# Tuning a minibinder against Mollicutes phosphopantetheine adenylyltransferase

The target is phosphopantetheine adenylyltransferase from Mollicutes: MKRAIYPGSFDPFHEGHLNILLKASKLFDEVIIVITKNIAKNSNPDLKSRVDKIKLMTKDIKNVKIEINENQLTAEFAKNRDVQYVVRGIRDAQTLEYEIELNDGNKSLFKDLETVLFLSDNENRKISSSLLKEIEKYKNKEN

The starting minibinder is: SVKAIEKAIFPLPPEEQVKRFEEVLKEYRKMIRNASGGERLQLTREFIIILPDQHDARKLAAKLKANQ

Structure prediction before any mutation:
């Protein structure tokens, strides 16, 4: 049985988060949505409305549950639950650099933790015109 | 300390937060590289707390520029 956590502030949970969650829900037997409080910030008083919005948006997904991480690092939260996968979404190169550093830190705290990165589907992610032109050149050279 | 760092930086404008957190993160990377055992673990924990702060500041700064 493979379980994953999907951590975030989710303030609020939105369609981009749902897009990533749906991809994770197809790959793992269970996905735990983890509402994370920033350890350096003391609280978010609107936690109930965040939970309620997530419940509403995810009501048709059978293998999802919600937990709150009040004061642990993601790697500690995962280790305490014996969950070896953490799901993140990315949409640009700067986010990838951040995710690499975060993964390196997490693995030094919990070596068996693996980060699974999903690309967002939606039009919010920029696709370079240069990349599209390069693909067209490759197709034309086959002629 | 992490709390002292955040208290000093969070009141600043997002673009300034990005710069200030980068300076702090550079020092943490250096300290972690030179540390071992329990000290390295403690420094890594602190680094992981600060790293998302800069990431959030970058996102907010970019959002504000997009609205200009």
């Amino acid at each position: 049985m493979k379980r994953a956590i999907y951590p975030g502030s989710f303030d609020p949970f939105h369609e981009g988060h749902l897009n990533i969650l749906l991809k994770a829900s197809k790959l793992f037997d269970e996905v735990i949505i983890v509402i994370t409080k920033n350890i350096a910030k003391n609280s978010n008083p609107d936690l109930k409305s965040r939970v309620d919005k997530i419940k509403l948006m995810t009501k048709d997904i059978k293998n999802v549950k919600i937990e709150i991480n009040e004061n642990q690092l993601t790697a500690e939260f995962a280790k305490n639950r014996d969950v070896q996968y953490v799901v993140r979404g990315i949409r640009d190169a700067q986010t990838l650099e951040y995710e690499i550093e975060l993964n390196d830190g997490n693995k030094s705290l919990f070596k068996d933790l693996e980060t699974v990165l999903f690309l967002s589907d939606n039009e919010n992610r920029k696709i370079s015109s240069s990349l599209l032109k390069e693909i067209e050149k490759y197709k034309n050279k086959e002629n | 300390s992490v709390k002292a760092i955040e208290k000093a930086i969070f009141p600043l404008p997002p673009e300034e937060q990005v710069k200030r957190f980068e300076e702090v993160l550079k020092e943490y990377r250096k300290m972690i590289r030179n540390a071992s055992g329990g000290e390295r673990l403690q420094l890594t924990r602190e680094f992981i707390i600060i790293l998302p702060d800069q990431h959030d500041a970058r996102k907010l700064a970019a959002k504000l520029k997009a609205n200009q």

Every structure and binding effect described here is computed, not measured.

## Helix 1 and the core of helix 3

Round 1 changes the binder's Lys3→Gln, with no predicted effect on binding. Neither side chain at this helix 1 position keeps steady contact with the target, which probably explains why the charge is dispensable. The starting design remains the reference, the best design so far, on which each round is built and judged.

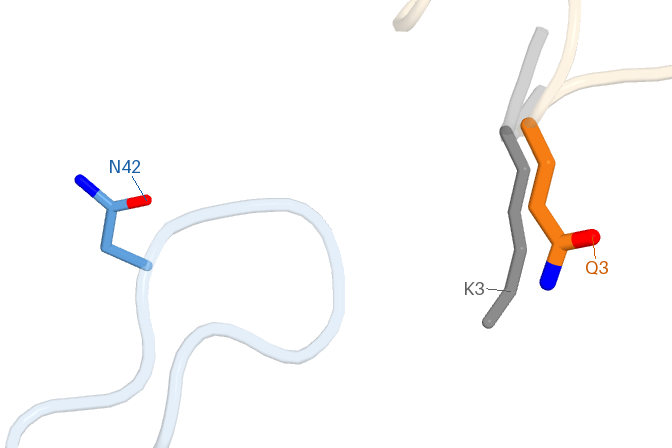
Lys3→Gln near target Asn42, with the old side chain in gray, the new one in orange and the target in blue. Here and below, any dashes link polar atoms that lie close in one sampled model; only those that persist from model to model count as bonds in the text.

In round 2, Glu6→Asp is predicted to impair binding severely. Glu6, also in helix 1, rests against Ala40 in a target loop, while the variant has no reliable docked position. Aspartate keeps the charge but has less reach and favors helices less, and either could matter here.

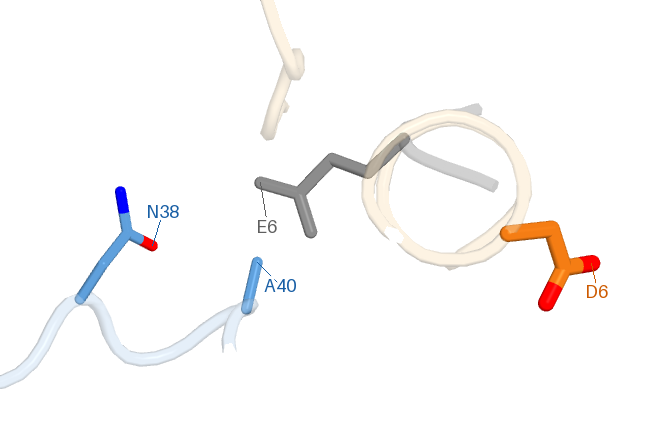
Glu6→Asp overlaid on the reference pose, with target Asn38 and Ala40.

Round 3 tries Ile48→Val, which underperforms badly in silico. From helix 3, Ile48 packs against the target's Leu73, Gly105 and Leu109. With valine, the binder cannot be placed with confidence. Glycine leaves room on the target's surface for a bulky partner, so the smaller side chain may underfill this hydrophobic patch.

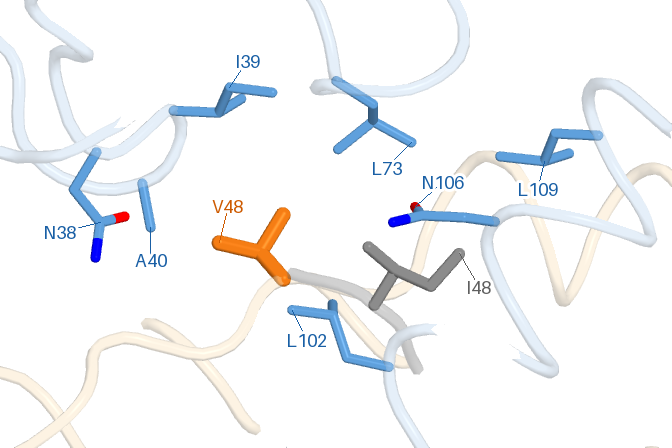
Ile48→Val overlaid on the reference pose, with target residues including Leu73, Leu102 and Leu109.

Round 4 pairs Lys3→Asn with Glu6→Ile and is expected to hurt a great deal. No convincing pose emerges to replace the one in which Glu6 meets target Ala40. Position 6 is the likelier culprit, since Lys3 has no steady contact and tolerates glutamine, but the pair is not separated.

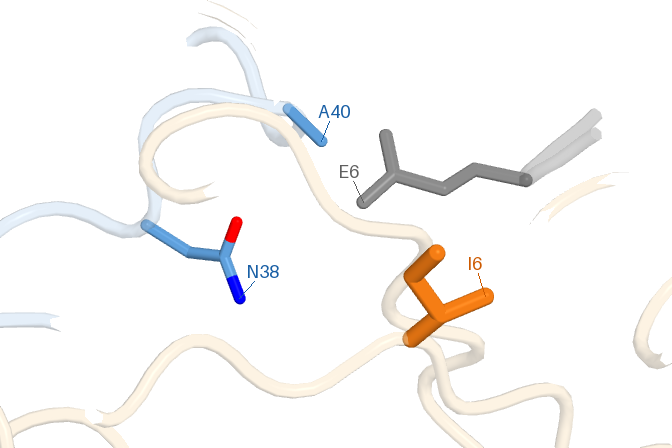
Glu6→Ile overlaid on the reference pose, with target Asn38 and Ala40.

Glu6→Met, alone in round 5, is predicted to destabilize the complex sharply. Methionine is long, flexible and comfortable in helices, yet the docking is again uncertain. The modest contact between Glu6 and target Ala40 hardly explains such losses, so the starting pose may simply be easy to upset. None of these changes is kept.

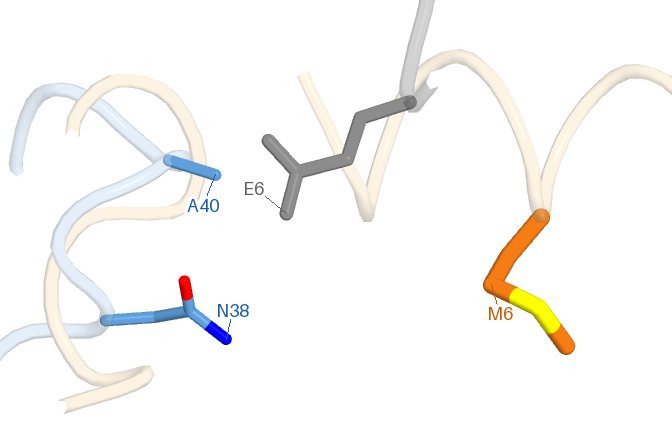
Glu6→Met overlaid on the reference pose, with target Asn38 and Ala40.

## Helix 3 and the surface around target Leu73 and Tyr98

Round 6 combines Arg45→Glu, Phe47→Met, Leu51→Met and His55→Phe, and the set underperforms in silico. In the reference, Arg45 forms a salt bridge with target Glu76 and packs on Leu73 and Leu109. The variant docks differently, with Glu45 still against Leu73 but hydrogen bonding to the target's Thr74, including its backbone. Met47 lies on target Tyr98, where Phe47 only brushed Glu101.

Meanwhile, position 51 loses its packing on the target's Tyr98, Glu101 and Leu102, and position 55 loses Thr95 and Tyr98. The new contacts apparently do not repay these losses, though no single change can be blamed. The set is dropped.

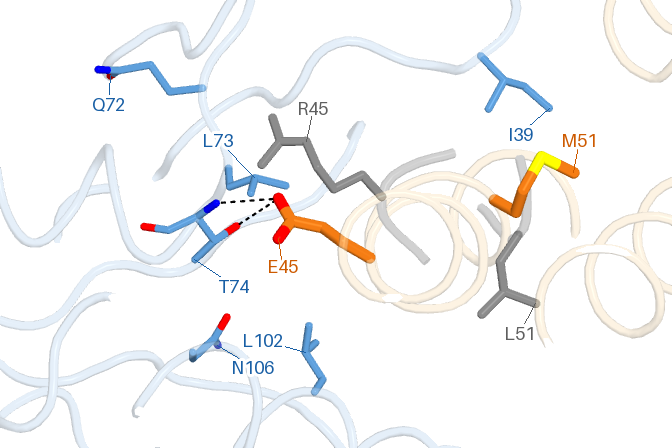
Arg45→Glu and Leu51→Met, with the old binder overlaid on the new pose, near target Leu73, Thr74 and Leu102.

Round 7 brings Pro52→Gln and Lys59→Asp, which together are predicted to improve binding greatly. Pro52 just grazes target Tyr98, and Gln52 lightly touches Leu73 and Leu102 as well. Position 59 has no steady contact before or after, so the contacts say little about the size of the gain. Proline lacks the backbone NH that a helix uses for hydrogen bonding, and replacing it may steady helix 3, although the charge reversal could also contribute. This variant becomes the reference.

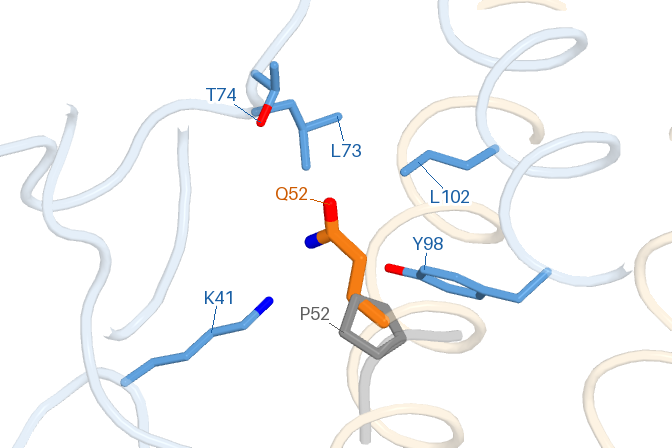
Pro52→Gln with target residues including Leu73, Tyr98 and Leu102.

Phe47→Val with Gln52→Glu, in round 8, is expected to hurt. Valine skims target Glu101 just as phenylalanine does. Glu52 keeps light contact with the target's Tyr98 and Leu102 and trades Leu73 for Thr74, while the binder's Leu51 loses its packing on Leu102. A charge beside this hydrophobic surface may be costly, but so may valine's weak preference for helices. Neither is kept.

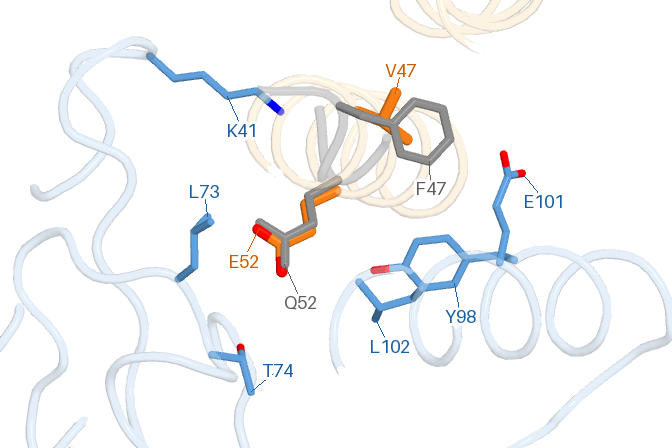
Gln52→Glu and Phe47→Val with target residues including Thr74, Tyr98, Glu101 and Leu102.

Round 9 makes Asp53→Asn, and predicted binding stays about level. Asp53 has only a glancing contact with target Lys41, and asparagine has no steady partner. The opposite charges seem to contribute little, and the reference stands.

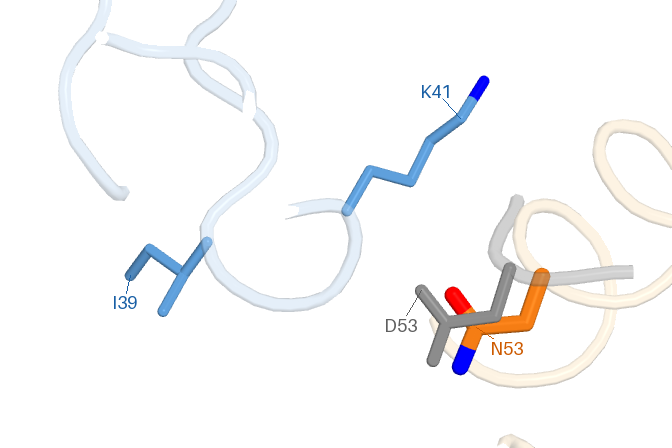
Asp53→Asn near target Ile39 and Lys41.

## Contacts across the binder's helices

In round 10, Phe10→Leu, Arg29→Asn, Ile49→His and Gln52→Met are together predicted to destabilize the complex. The pose shifts, and Leu10 lacks the packing Phe10 has on target Ala40. In helix 2, the short, neutral Asn29 cannot replace Arg29's salt bridge to target Glu101. His49 sits more firmly on target Leu73 than Ile49 does, while Met52 only brushes Leu73 and Tyr98. The lost contacts plausibly outweigh that gain, and the variant is set aside.

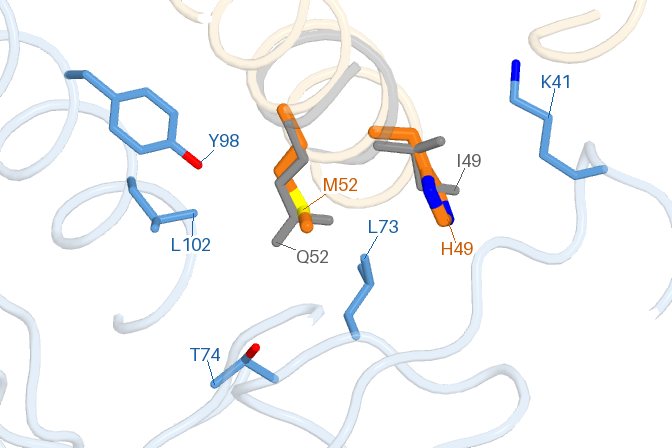
Gln52→Met and Ile49→His with target residues including Leu73, Tyr98 and Leu102.

Round 11 tests Phe10→Val, Arg29→His, Leu60→Asn and Lys65→Glu, a combination that underperforms in silico. Val10 only grazes target Ala40, and His29 reduces the salt bridge with target Glu101 to a light touch. Asn60 picks up a faint contact with target Lys41, while position 65 has no steady partner either way. This round and the previous one both remove Arg29, which suggests its salt bridge matters, but both also shrink Phe10. The reference is unchanged.

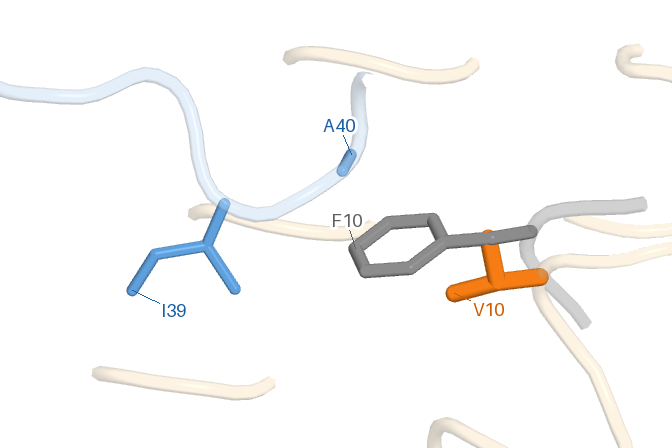
Phe10→Val beside target Ile39 and Ala40.

## The edges of the interface

Round 12 returns to Glu6→Asp, and this time it is expected to neither help nor hurt. In the current reference, Glu6 has no steady target contact, and neither does its replacement. The sensitivity in round 2 therefore seems to belong to the starting design and its pose, so a result on one background need not carry over to another. Glu6 stays.

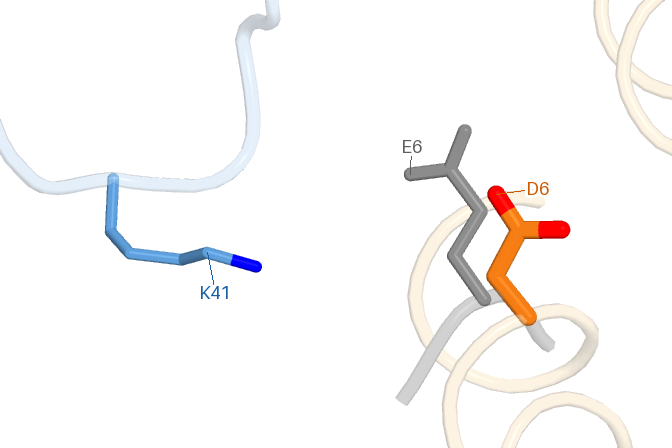
Glu6→Asp with target Lys41.

Arg58→Lys, in round 13, performs about like the reference in silico. Arg58, in helix 3, packs against target Gln94, which lysine touches only lightly. The charge is preserved, and the closer packing appears to be worth little. The change is not adopted.

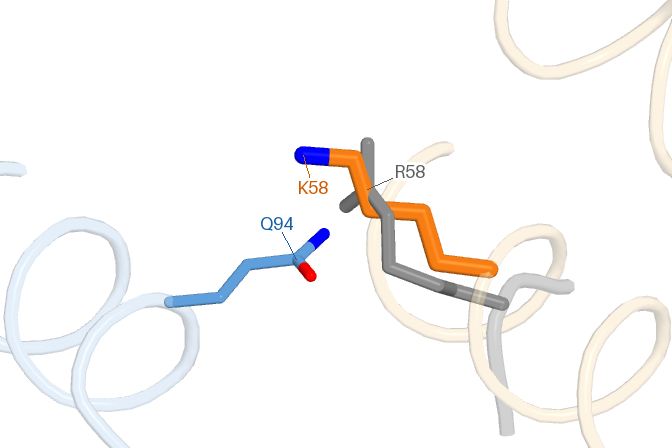
Arg58→Lys beside target Gln94.

Round 14 swaps the binder's Leu41→Lys with no clear effect on predicted binding. Both side chains pack on target Leu109 from helix 3. Lysine's hydrocarbon stem can probably stand in for leucine while its charged tip stays in water. The reference keeps leucine.

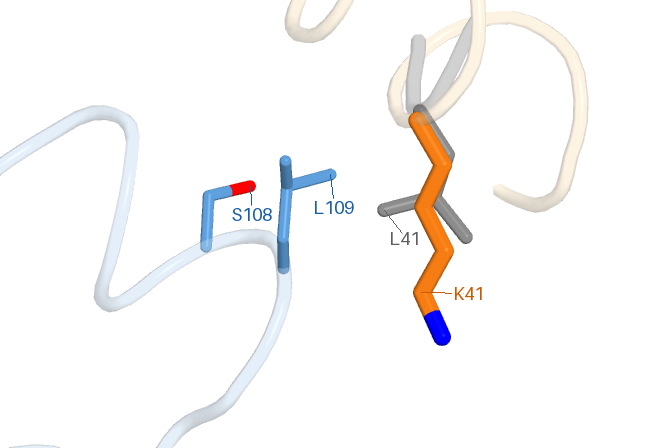
Leu41→Lys beside target Ser108 and Leu109.

With Phe10→Tyr in round 15, the complex is predicted to be about as stable as before. Tyrosine does not hold phenylalanine's contact with target Ala40, so that contact seems inessential in this pose. This points somewhat more toward Arg29 in rounds 10 and 11, though tyrosine keeps an aromatic ring that leucine and valine lack. Phe10 is retained.

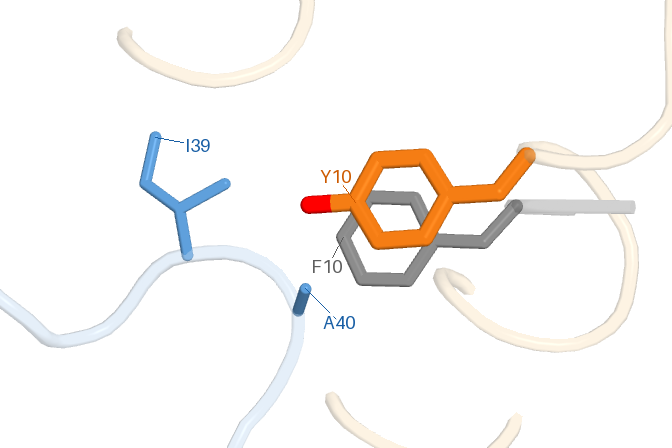
Phe10→Tyr near target Ile39 and Ala40.

## The C-terminal part of helix 3

Round 16 introduces His55→Leu, which is predicted to improve binding. His55 packs on target Tyr98, and leucine reaches both Tyr98 and Glu99 as the pose shifts. The binder's Glu6 now hydrogen bonds to target Asn38, Phe10 packs on that same residue, and Glu22 hydrogen bonds to target Tyr98. In exchange, the binder's Thr44 leaves target Gly105, and Arg45 leaves Leu109.

An aliphatic side chain may fit this stretch of target helix better than a ring does. That would agree with Phe55 finding no steady contact in round 6, although other changes came with it there. The Leu55 variant becomes the reference.

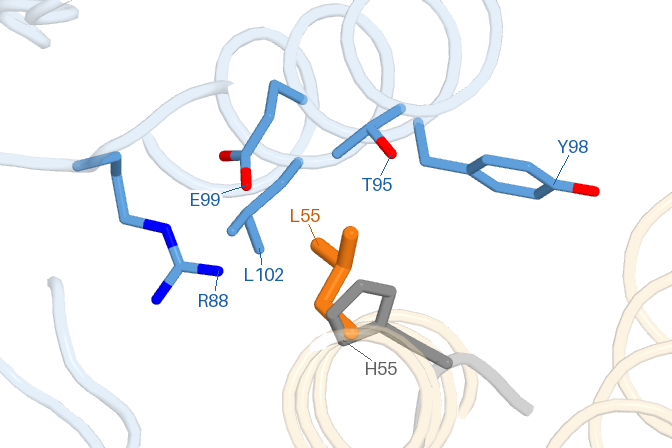
His55→Leu with target residues including Thr95, Tyr98 and Glu99.

Round 17 combines Phe47→Ile, Arg58→Leu, Leu60→Glu and Lys63→Glu, and the result outperforms the reference in silico. Ile47 gives up Phe47's packing on target Glu101. Arg58, which in this reference both packs on and hydrogen bonds to target Tyr98, gives way to a leucine lying on Thr95 and Tyr98. Position 60 trades faint contacts with the target's Asp11 and Pro12 for one with Lys41. Position 63 stays against target His14 but switches its salt bridge from Glu15 to Arg91.

Elsewhere, the binder's Leu25 gains packing on target Tyr98, Gln54 hydrogen bonds to it, and Leu55 reaches Thr95. Fuller enclosure of the tyrosine and an acidic partner for Arg91 are both plausible causes, but no change is isolated. The whole set is carried forward.

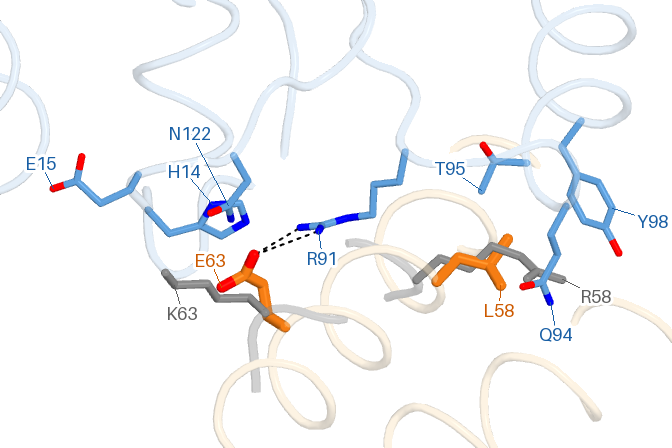
Arg58→Leu and Lys63→Glu with target residues including His14, Glu15, Arg91, Thr95 and Tyr98.

## What this target wants from a binder

The best design overall carries the changes from rounds 7, 16 and 17, has a confidently modelled interface, and far outperforms the start in silico: SVKAIEKAIFPLPPEEQVKRFEEVLKEYRKMIRNASGGERLQLTREIIIILQDQLDALDEAAELKANQ

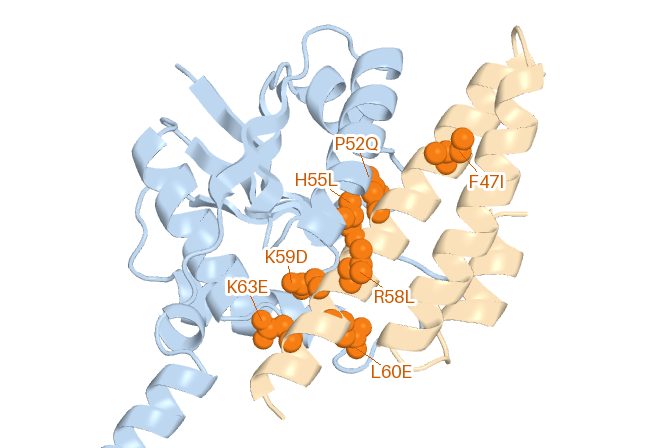
The final complex, with the target in pale blue, the binder in pale orange and side chains that differ from the start as orange spheres.

The predictions favor a proline-free helix 3 that lays aliphatic side chains along the target's helices. The binder's Ile48 covers target Gly105 and Leu109, Ile49 meets Leu73, and Leu51 sits on Tyr98, Glu101 and Leu102. Target Tyr98 is the hub, with the binder's Leu25, Leu55 and Leu58 also packing around it and Glu22 and Gln54 supplying hydrogen bonds.

Around that core, the models favor complementary charges. The binder's Arg29 and Arg45 pair with target Glu101 and Glu76, respectively. The binder's Asp59 and Glu63 both pair with target Arg91, and Asp59, which had no steady partner when introduced, also hydrogen bonds to target His14 and His17. Support for these charges comes from combined changes and the modelled contacts, so their individual worth is uncertain. On helix 1, Glu6 hydrogen bonds to target Asn38, while Phe10 packs on Asn38, Ala40 and Lys41.

The predictions argue against shrinking Ile48 and, more tentatively, against removing either of those arginines, replacing Leu51, or putting a charge at position 52. Binder positions 3, 41 and 53 tolerate the substitutions tried alone, while position 6 is sensitive in one background and forgiving in another, so it is worth rechecking whenever the pose moves.